# Side-chain swaps in a minibinder against a streptococcal DUF1697 protein

The site on this DUF1697 domain-containing protein from Streptococcus parauberis poses a mixed chemical problem. Aromatic rings, charged side chains and a glycine-rich loop lie close together, and a binder must cover the greasy surfaces while replacing the water it strips from the polar ones.

Target sequence: MDFILLLRGINVGGNHSVKMAELKENLTNLELDNVTSYINSGNLFFSSLESQDALQVMLESYFKNNYSFDIPFLLISQTDYQKEFEALPEWWQEDYFRKNALFFLPNTKNEDIDNFLEIANFSQDELIHIGEFAIYWIIKKEGAYPQSFYHTKFIKTKLYKLVSIRNFKTAYYLAFKQKHK

Starting binder, a helical protein of 65 residues: MAFFKGNSPAARALRYHFEEHPEAAVELLPEEIHDFSEETKREVVAAFIAVKPELKKELEELLKQ

Modelled complex:
């Protein structure tokens, strides 16, 4: 079964450095198959016959024992994520100023999403879709971005700390293992 | 204020984040910088260093890839 491993907050500084080549080698030594990565923002792919729950426990132990800092991460089925991506609303595929996927970290509860939606005040130029794996957000035009809820308020919410953000090019690559045009 | 020449939507969005939320903008850099030209990467890193000089070492690491 094919998995996507997303790390949050890596390679933004020397004390949070995660070398992708070293990580891939170490994950291969943990008997994960076909370990690859995409860019340096912590997007990894592998195959395994182990259950997702067993992999979660193993990865939690690995990151705790091999780094002196916390690395929030999420593990998702690539097949299930690809199905979600392909079923997203048509507007997700349209050419807009910015499109981001806000992937839920494992500690995100449905209550956290519900509380966020009660306080969210997205502008008329913003659209969202709540998926199983992420909130999918777009903003239609640049002129609306500086005043958008996403830009001005979202970073201050609890949910901001409960997601790992990727742009559309990355979200597409996670689904298809191909660069978007 | 810091300036960089990238004209892509990604570069312009990063500039808006940088001006209002520099800490959050630094967190987004490893992903966003990937598609910039080498010249734009250097300009972006220099702009962030000018505003967040305490992160100079970390920001320069983004150029070593």
């Amino acid at each position: 079964m094919d998995f996507i491993l997303l790390l949050r907050g890596i390679n933004v500084g020397g004390n949070h450095s995660v070398k992708m080549a070293e990580l891939k080698e170490n994950l291969t030594n943990l008997e994960l198959d076909n370990v690859t990565s995409y860019i340096n923002s912590g997007n990894l792919f592998f195959s395994s016959l182990e259950s997702q729950d067993a992999l979660q426990v193993m990865l939690e132990s690995y990151f705790k024992n091999n780094y002196s800092f916390d690395i929030p991460f999420l593990l998702i089925s690539q097949t299930d994520y690809q199905k979600e991506f392909e079923a997203l609303p048509e507007w997700w595929q349209e050419d807009y100023f910015r499109k981001n996927a806000l992937f839920f970290l494992p500690n995100t509860k449905n209550e956290d999403i519900d509380n966020f939606l009660e306080i969210a005040n997205f502008s008329q130029d913003e659209l969202i879709h709540i998926g199983e794996f992420a909130i999918y957000w777009i903003i239609k035009k640049e002129g609306a971005y500086p005043q958008s809820f996403y830009h001005t308020k979202f970073i201050k919410t609890k949910l901001y700390k409960l997601v790992s953000i990727r742009n559309f090019k990355t979200a597409y690559y996670l689904a298809f293992k191909q660069k978007h045009k | 204020m810091a300036f960089f020449k990238g004209n892509s939507p990604a570069a312009r969005a990063l500039r808006y984040h940088f001006e209002e939320h520099p800490e959050a903008a630094v967190e987004l850099l490893p992903e966003e910088i990937h598609d910039f030209s080498e010249e734009t990467k250097r300009e972006v890193v220099a702009a962030f260093i000018a505003v967040k000089p305490e992160l100079k070492k970390e920001l320069e690491e983004l150029l070593k890839q």

All structures and effects on binding come from a prediction model, not from measurement. Each round applies one or two swaps to the parent, the best design so far.

## The contact faces of binder helices 1 and 2

In the Glu31Ser/His34Phe variant, the predicted interaction with the target is greatly weakened. In the parent, both helix 2 residues lie against target Ile39, and Glu31 also hydrogen-bonds to target Thr170 and the backbone of Asn167. Serine is probably too short to reach these partners, but the variant has no reliable placement, and neither swap can be blamed alone.

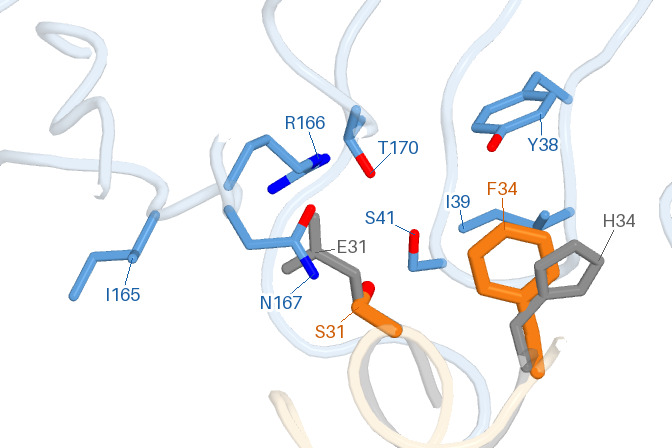
Glu31Ser/His34Phe laid onto the parent's pose near target Ile39, Asn167 and Thr170, with old side chains gray, new ones orange and target residues blue. Each close-up shows one of several predicted models, with close polar atoms joined by dashes; the text follows the consensus of the predictions, so the two can differ.

The Pro9Tyr/Tyr16Trp variant is predicted to bind worse. On helix 1, Pro9 rests on target Phe97, while Tyr16 lies against target Glu142, Tyr145 and Pro146 and hydrogen-bonds to Glu142. Both replacements add bulk, and tryptophan lacks the hydroxyl, though the modelled complex is too uncertain to show what matters.

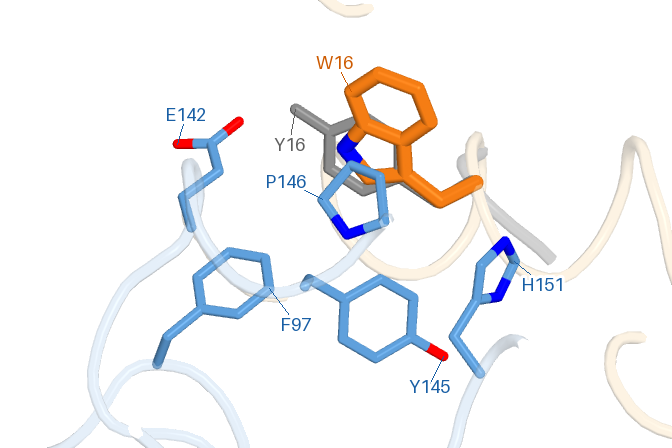
Tyr16Trp with target Phe97, Glu142, Tyr145 and Pro146.

Introduced into the parent, Glu32His sharply loosens predicted binding. Glu32, on helix 2, forms a salt bridge with target Arg98 and a hydrogen bond with target Asn167. The variant does not dock convincingly, plausibly because a mostly neutral ring cannot replace that carboxylate.

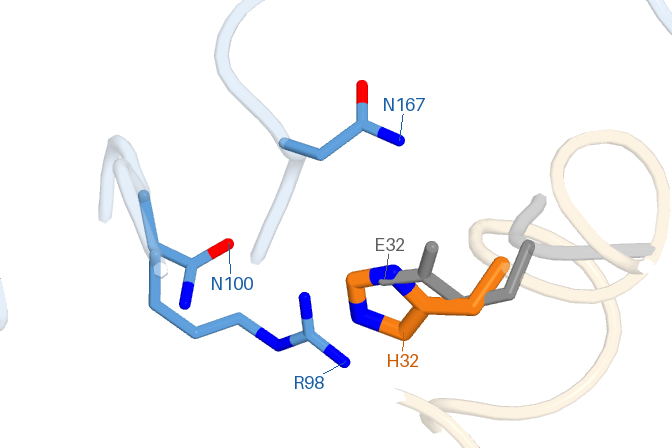
Glu32His with target Arg98, Asn100 and Asn167.

The modelled interface of Tyr16Thr/His21Phe is likely worse than the parent's, and its geometry is unresolved. Threonine removes the ring that covers target Tyr145 and Pro146. His21, in the loop after helix 1, touches target Ile155 and hydrogen-bonds to the backbone of target His151, a bond that a phenyl ring cannot make.

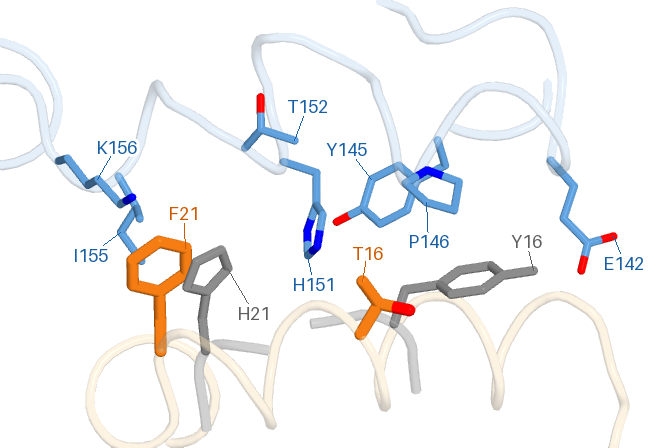
Tyr16Thr/His21Phe with target Tyr145, Pro146, His151 and Ile155.

Predicted affinity for Arg12Asp/Glu27Tyr drops steeply. The swaps remove the charges behind two salt bridges, from binder Arg12 to target Glu142 and from binder Glu27 to target Arg8. Aspartate might also repel Glu142, but no dependable structure emerges to check this.

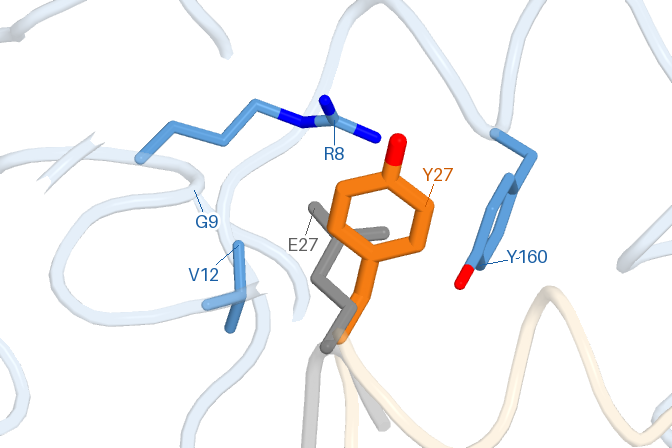
Glu27Tyr with target Arg8, Gly9, Val12 and Tyr160.

In the Pro9Leu/Tyr16Arg variant, the computed interaction is much weaker, and the binder's position is uncertain. Arginine could in principle pair with target Glu142, but it gives up tyrosine's flat ring. Leucine also replaces the proline beside target Phe97, so the cause remains ambiguous.

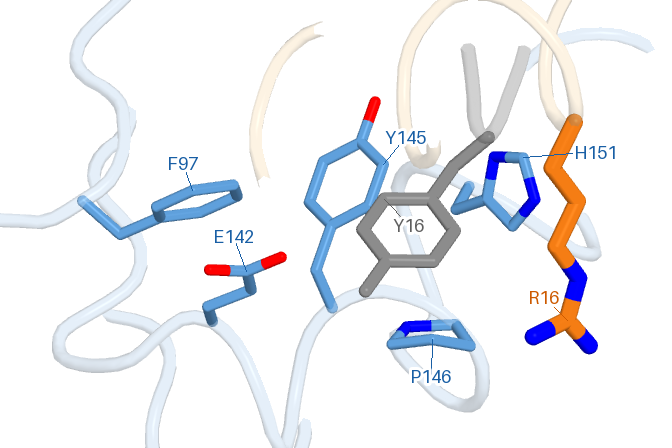
Tyr16Arg laid onto the parent's pose, with target Glu142, Tyr145 and Pro146.

## Binder acids facing target His151 and Arg98

The Glu20Ala/Glu32Ala variant is expected to bind worse and yields no trustworthy complex. Alanine trims away the side chain with which Glu20 leans on target His151, along with the Glu32 carboxylate that holds target Arg98 and Asn167. Either loss could contribute.

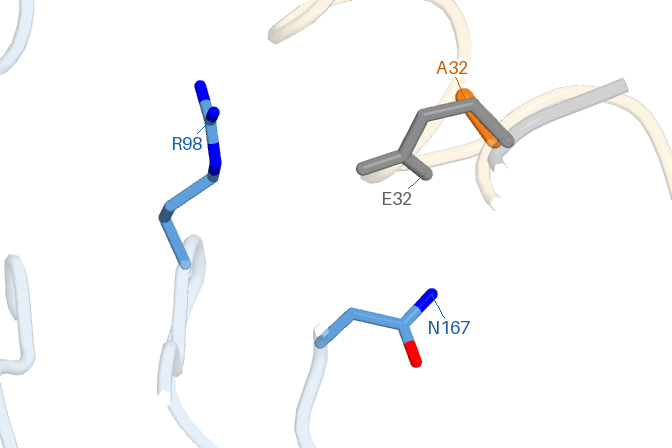
Glu32Ala with target Arg98 and Asn167.

Made in the parent, Glu20Asp tightens predicted binding. Glutamate at this helix 1 position only lies against target His151, whereas aspartate keeps that contact and adds a hydrogen bond. The shorter side chain appears to set its carboxylate at a better distance from the ring. Binder His17 also gains contact with target Tyr145, and this variant becomes the parent.

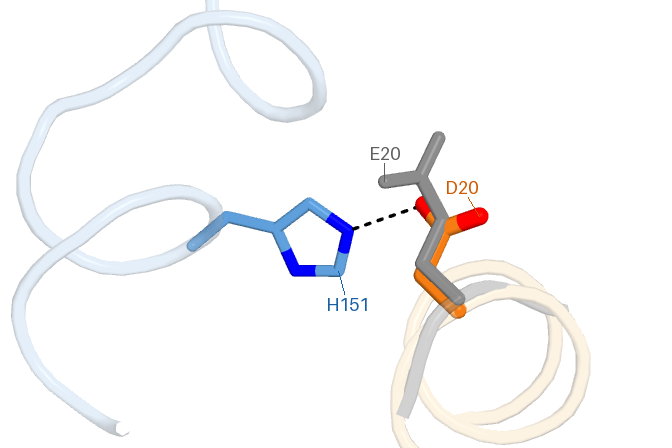
Glu20Asp with target His151.

The computed interface of Glu32Arg is likely far worse than the new parent's. The swap puts a positive charge where glutamate pairs with target Arg98. Repulsion may add to the lost salt bridge, although the model finds no credible binding mode.

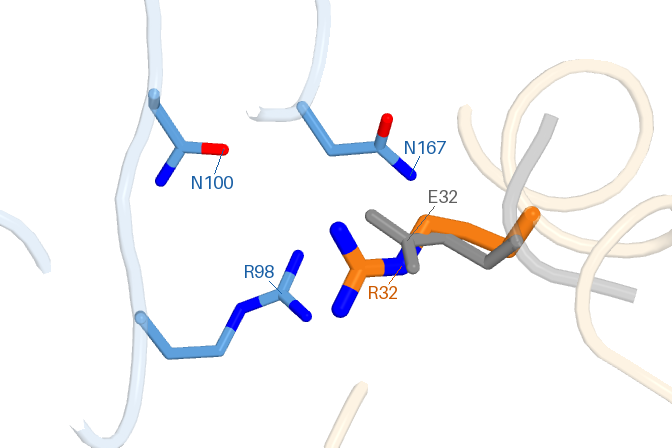
Glu32Arg laid onto the parent's pose, with target Arg98, Asn100 and Asn167.

Predicted affinity for Glu32Val falls heavily, again without a settled docking. Valine has no polar group for target Arg98 or Asn167, and its branched side chain is generally unfavorable in a helix.

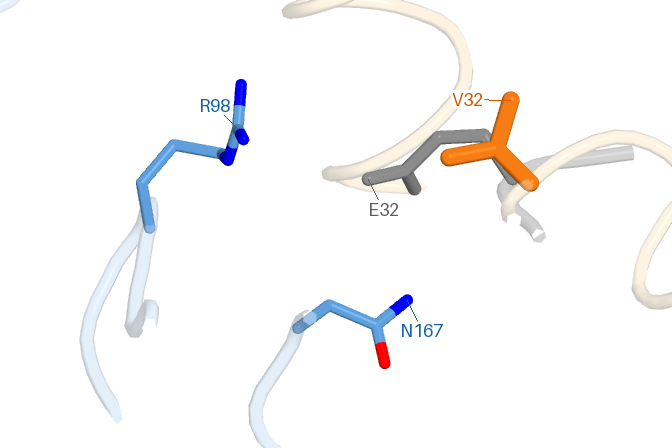
Glu32Val with target Arg98 and Asn167.

## The target's glycine-rich loop and the binder's helical core

In the Leu55Ala/Glu58Tyr variant, the modelled interaction is weakened. Leu55, in a binder loop, and Glu58, on helix 4, only graze the target's loop. Ala55 now meets target Gly13, and Tyr58 spreads over target Asn11 to Gly14, hydrogen-bonding to the Asn11 backbone. These added contacts do not explain the decline.

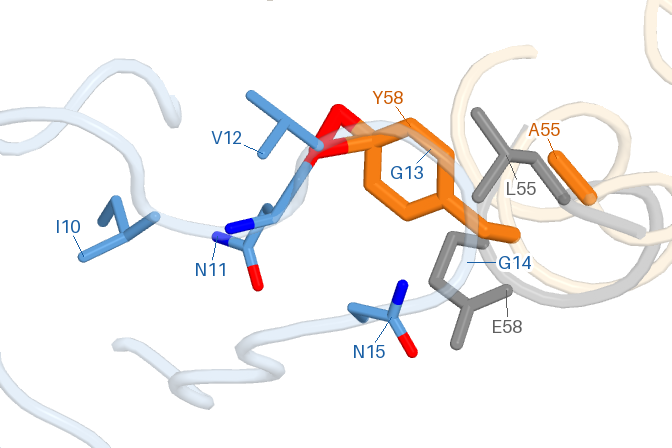
Leu55Ala/Glu58Tyr with the target loop from Ile10 to Asn15.

The Ala13Pro/Glu27Leu variant is predicted to bind worse. Ala13 nestles against target Phe97, Arg98 and Tyr145, whereas proline retains only Phe97. Leu27 touches target Gly9 in place of the salt bridge to Arg8. Despite a few new contacts elsewhere, binder Pro9 and Arg12 leave target Phe97 and Tyr16 loses its bond to target Glu142, suggesting that proline disturbs helix 1.

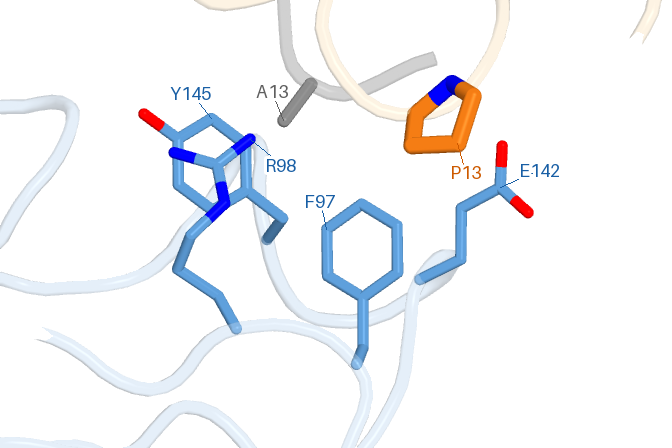
Ala13Pro with target Phe97, Arg98, Glu142 and Tyr145.

Placed in the parent, Glu32Gln greatly loosens predicted binding and leaves the complex ill-defined. Glutamine keeps glutamate's size and can still hydrogen-bond, but it is neutral. Together with the other swaps at this position, this points to the negative charge opposite target Arg98 as the requirement.

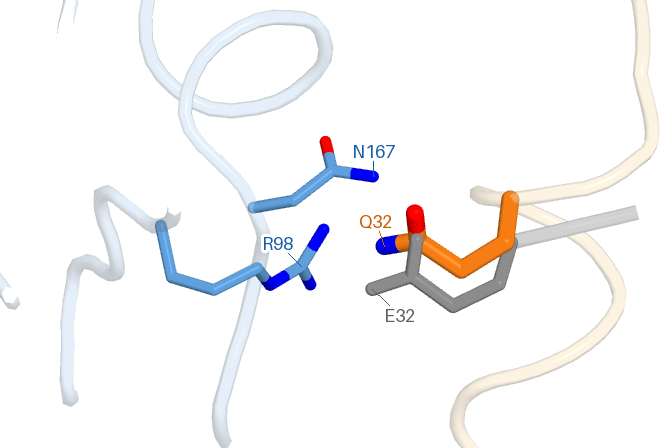
Glu32Gln laid onto the parent's pose, with target Arg98 and Asn167.

The modelled interface of Val26Pro is likely far worse than the parent's. Val26 makes a hydrophobic contact with target Val12. Proline lacks the backbone NH used in helical hydrogen bonding and may distort helix 2, though the variant cannot be placed reliably enough to tell.

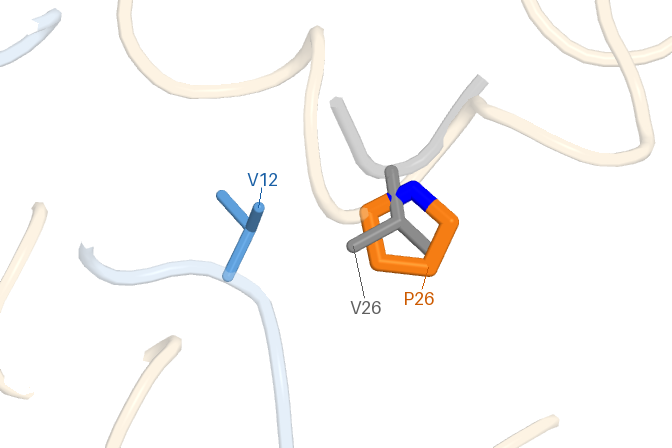
Val26Pro laid onto the parent's pose, with target Val12.

Predicted affinity for His17Glu/Val26Leu goes up. His17 lies against target Tyr145 and His151 and hydrogen-bonds only to Tyr145, while Glu17 hydrogen-bonds to both. Leu26 merely brushes target Val12, and helix 1 sheds some packing on target Phe97 and Tyr145. The added hydrogen bond is a plausible source of the gain, but the swaps are not tested apart. Both are carried forward.

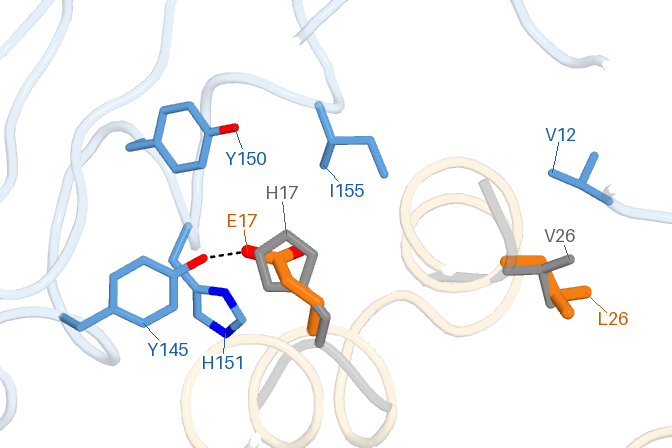
His17Glu/Val26Leu with target Val12, Tyr145 and His151.

In the Glu23Asp/Glu58Arg variant, the predicted interaction is strengthened. Neither acid at binder position 23 keeps a lasting target contact. Where Glu58 only skims target Gly14, Arg58 hydrogen-bonds to its backbone and lies along target Asn11, Asn15 and Ser17. Binder Glu17 also settles against target Tyr145. A long hydrogen-bond donor seems to suit this polar loop, although an indirect effect of Asp23 is possible. The pair enters the parent.

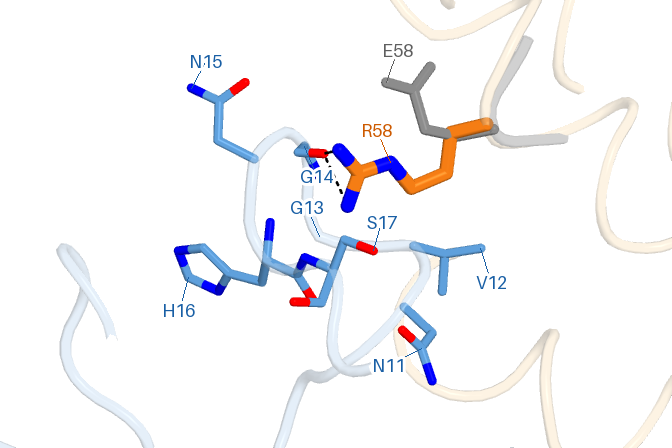
Glu58Arg with the target loop from Asn11 to Ser17.

## Binder residues facing target Glu142 and Arg8

The Arg12His variant is expected to bind worse. Histidine hydrogen-bonds to target Glu142 and adds contact with target Phe97, but arginine's salt bridge to Glu142 is gone. A largely neutral ring apparently does not make up for the charge pair.

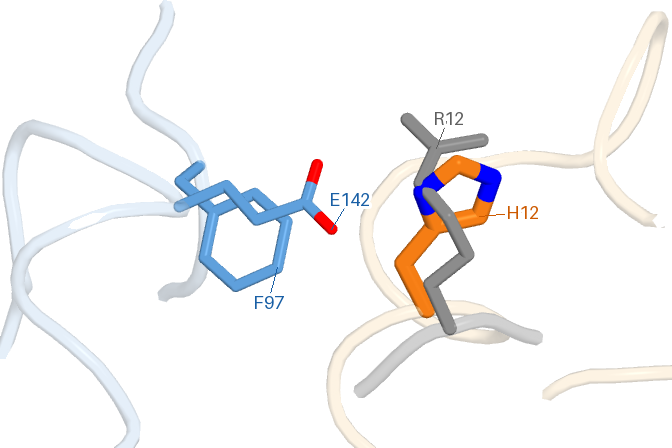
Arg12His with target Phe97 and Glu142.

Built into the parent, Glu27Leu/Leu28Met loosens predicted binding. Leu27 keeps contact with target Gly9 but loses the salt bridge to Arg8, while Met28 rests on target Ile165 as leucine does. Binder Glu17 trades its bond to target His151 for a salt bridge with target Arg98, and binder Pro30 leaves target Ser41. The loss of the Arg8 pairing is a likely contributor, since every variant lacking it fares worse, though each carries a second swap.

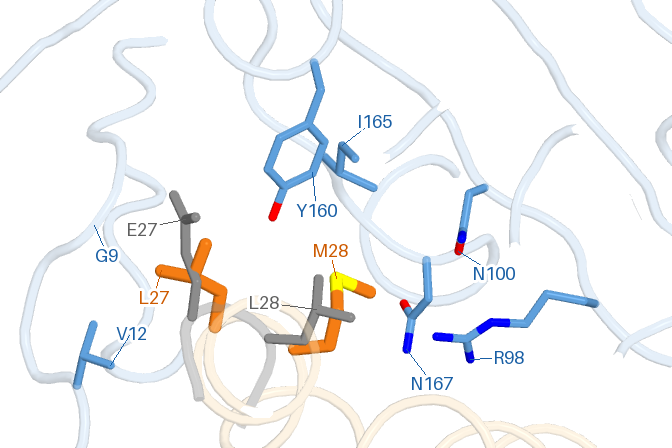
Glu27Leu/Leu28Met with target Gly9, Val12 and Ile165.

## The assembled interface

The best design carries His17Glu/Glu20Asp/Glu23Asp/Val26Leu/Glu58Arg. It is predicted to bind far better than the starting design, with a confidently modelled interface.

Final sequence: MAFFKGNSPAARALRYEFEDHPDAALELLPEEIHDFSEETKREVVAAFIAVKPELKKRLEELLKQ

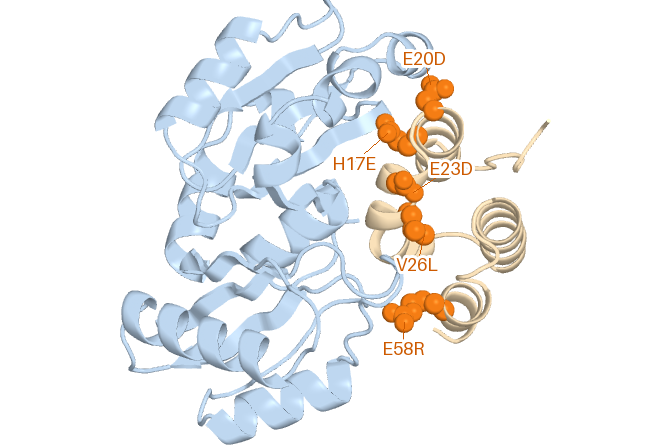
The final complex, with the target pale blue, the binder pale orange and side chains that differ from the start as orange spheres.

The predictions favor a binder that matches this target's charges. The clearest preference is for glutamate at binder position 32, facing target Arg98 and Asn167. Arginine at 12 suits target Glu142, and paired swaps support, less directly, glutamate at 27 for target Arg8 and at 31 for target Asn167 and Thr170.

Around target Tyr145 and His151, the favored binder offers hydrogen-bonding carboxylates, a short aspartate at 20 and a glutamate at 17, beside tyrosine at 16 and a small alanine at 13. It meets the glycine-rich loop with arginine at 58 and covers target Val12 and Ile165 with leucines at 26 and 28. Of these choices, only Asp20 is tested in isolation.

The predictions argue against neutralizing or reversing the salt-bridging residues, placing proline within the contacting helices, and assuming that more contact alone makes a better interface.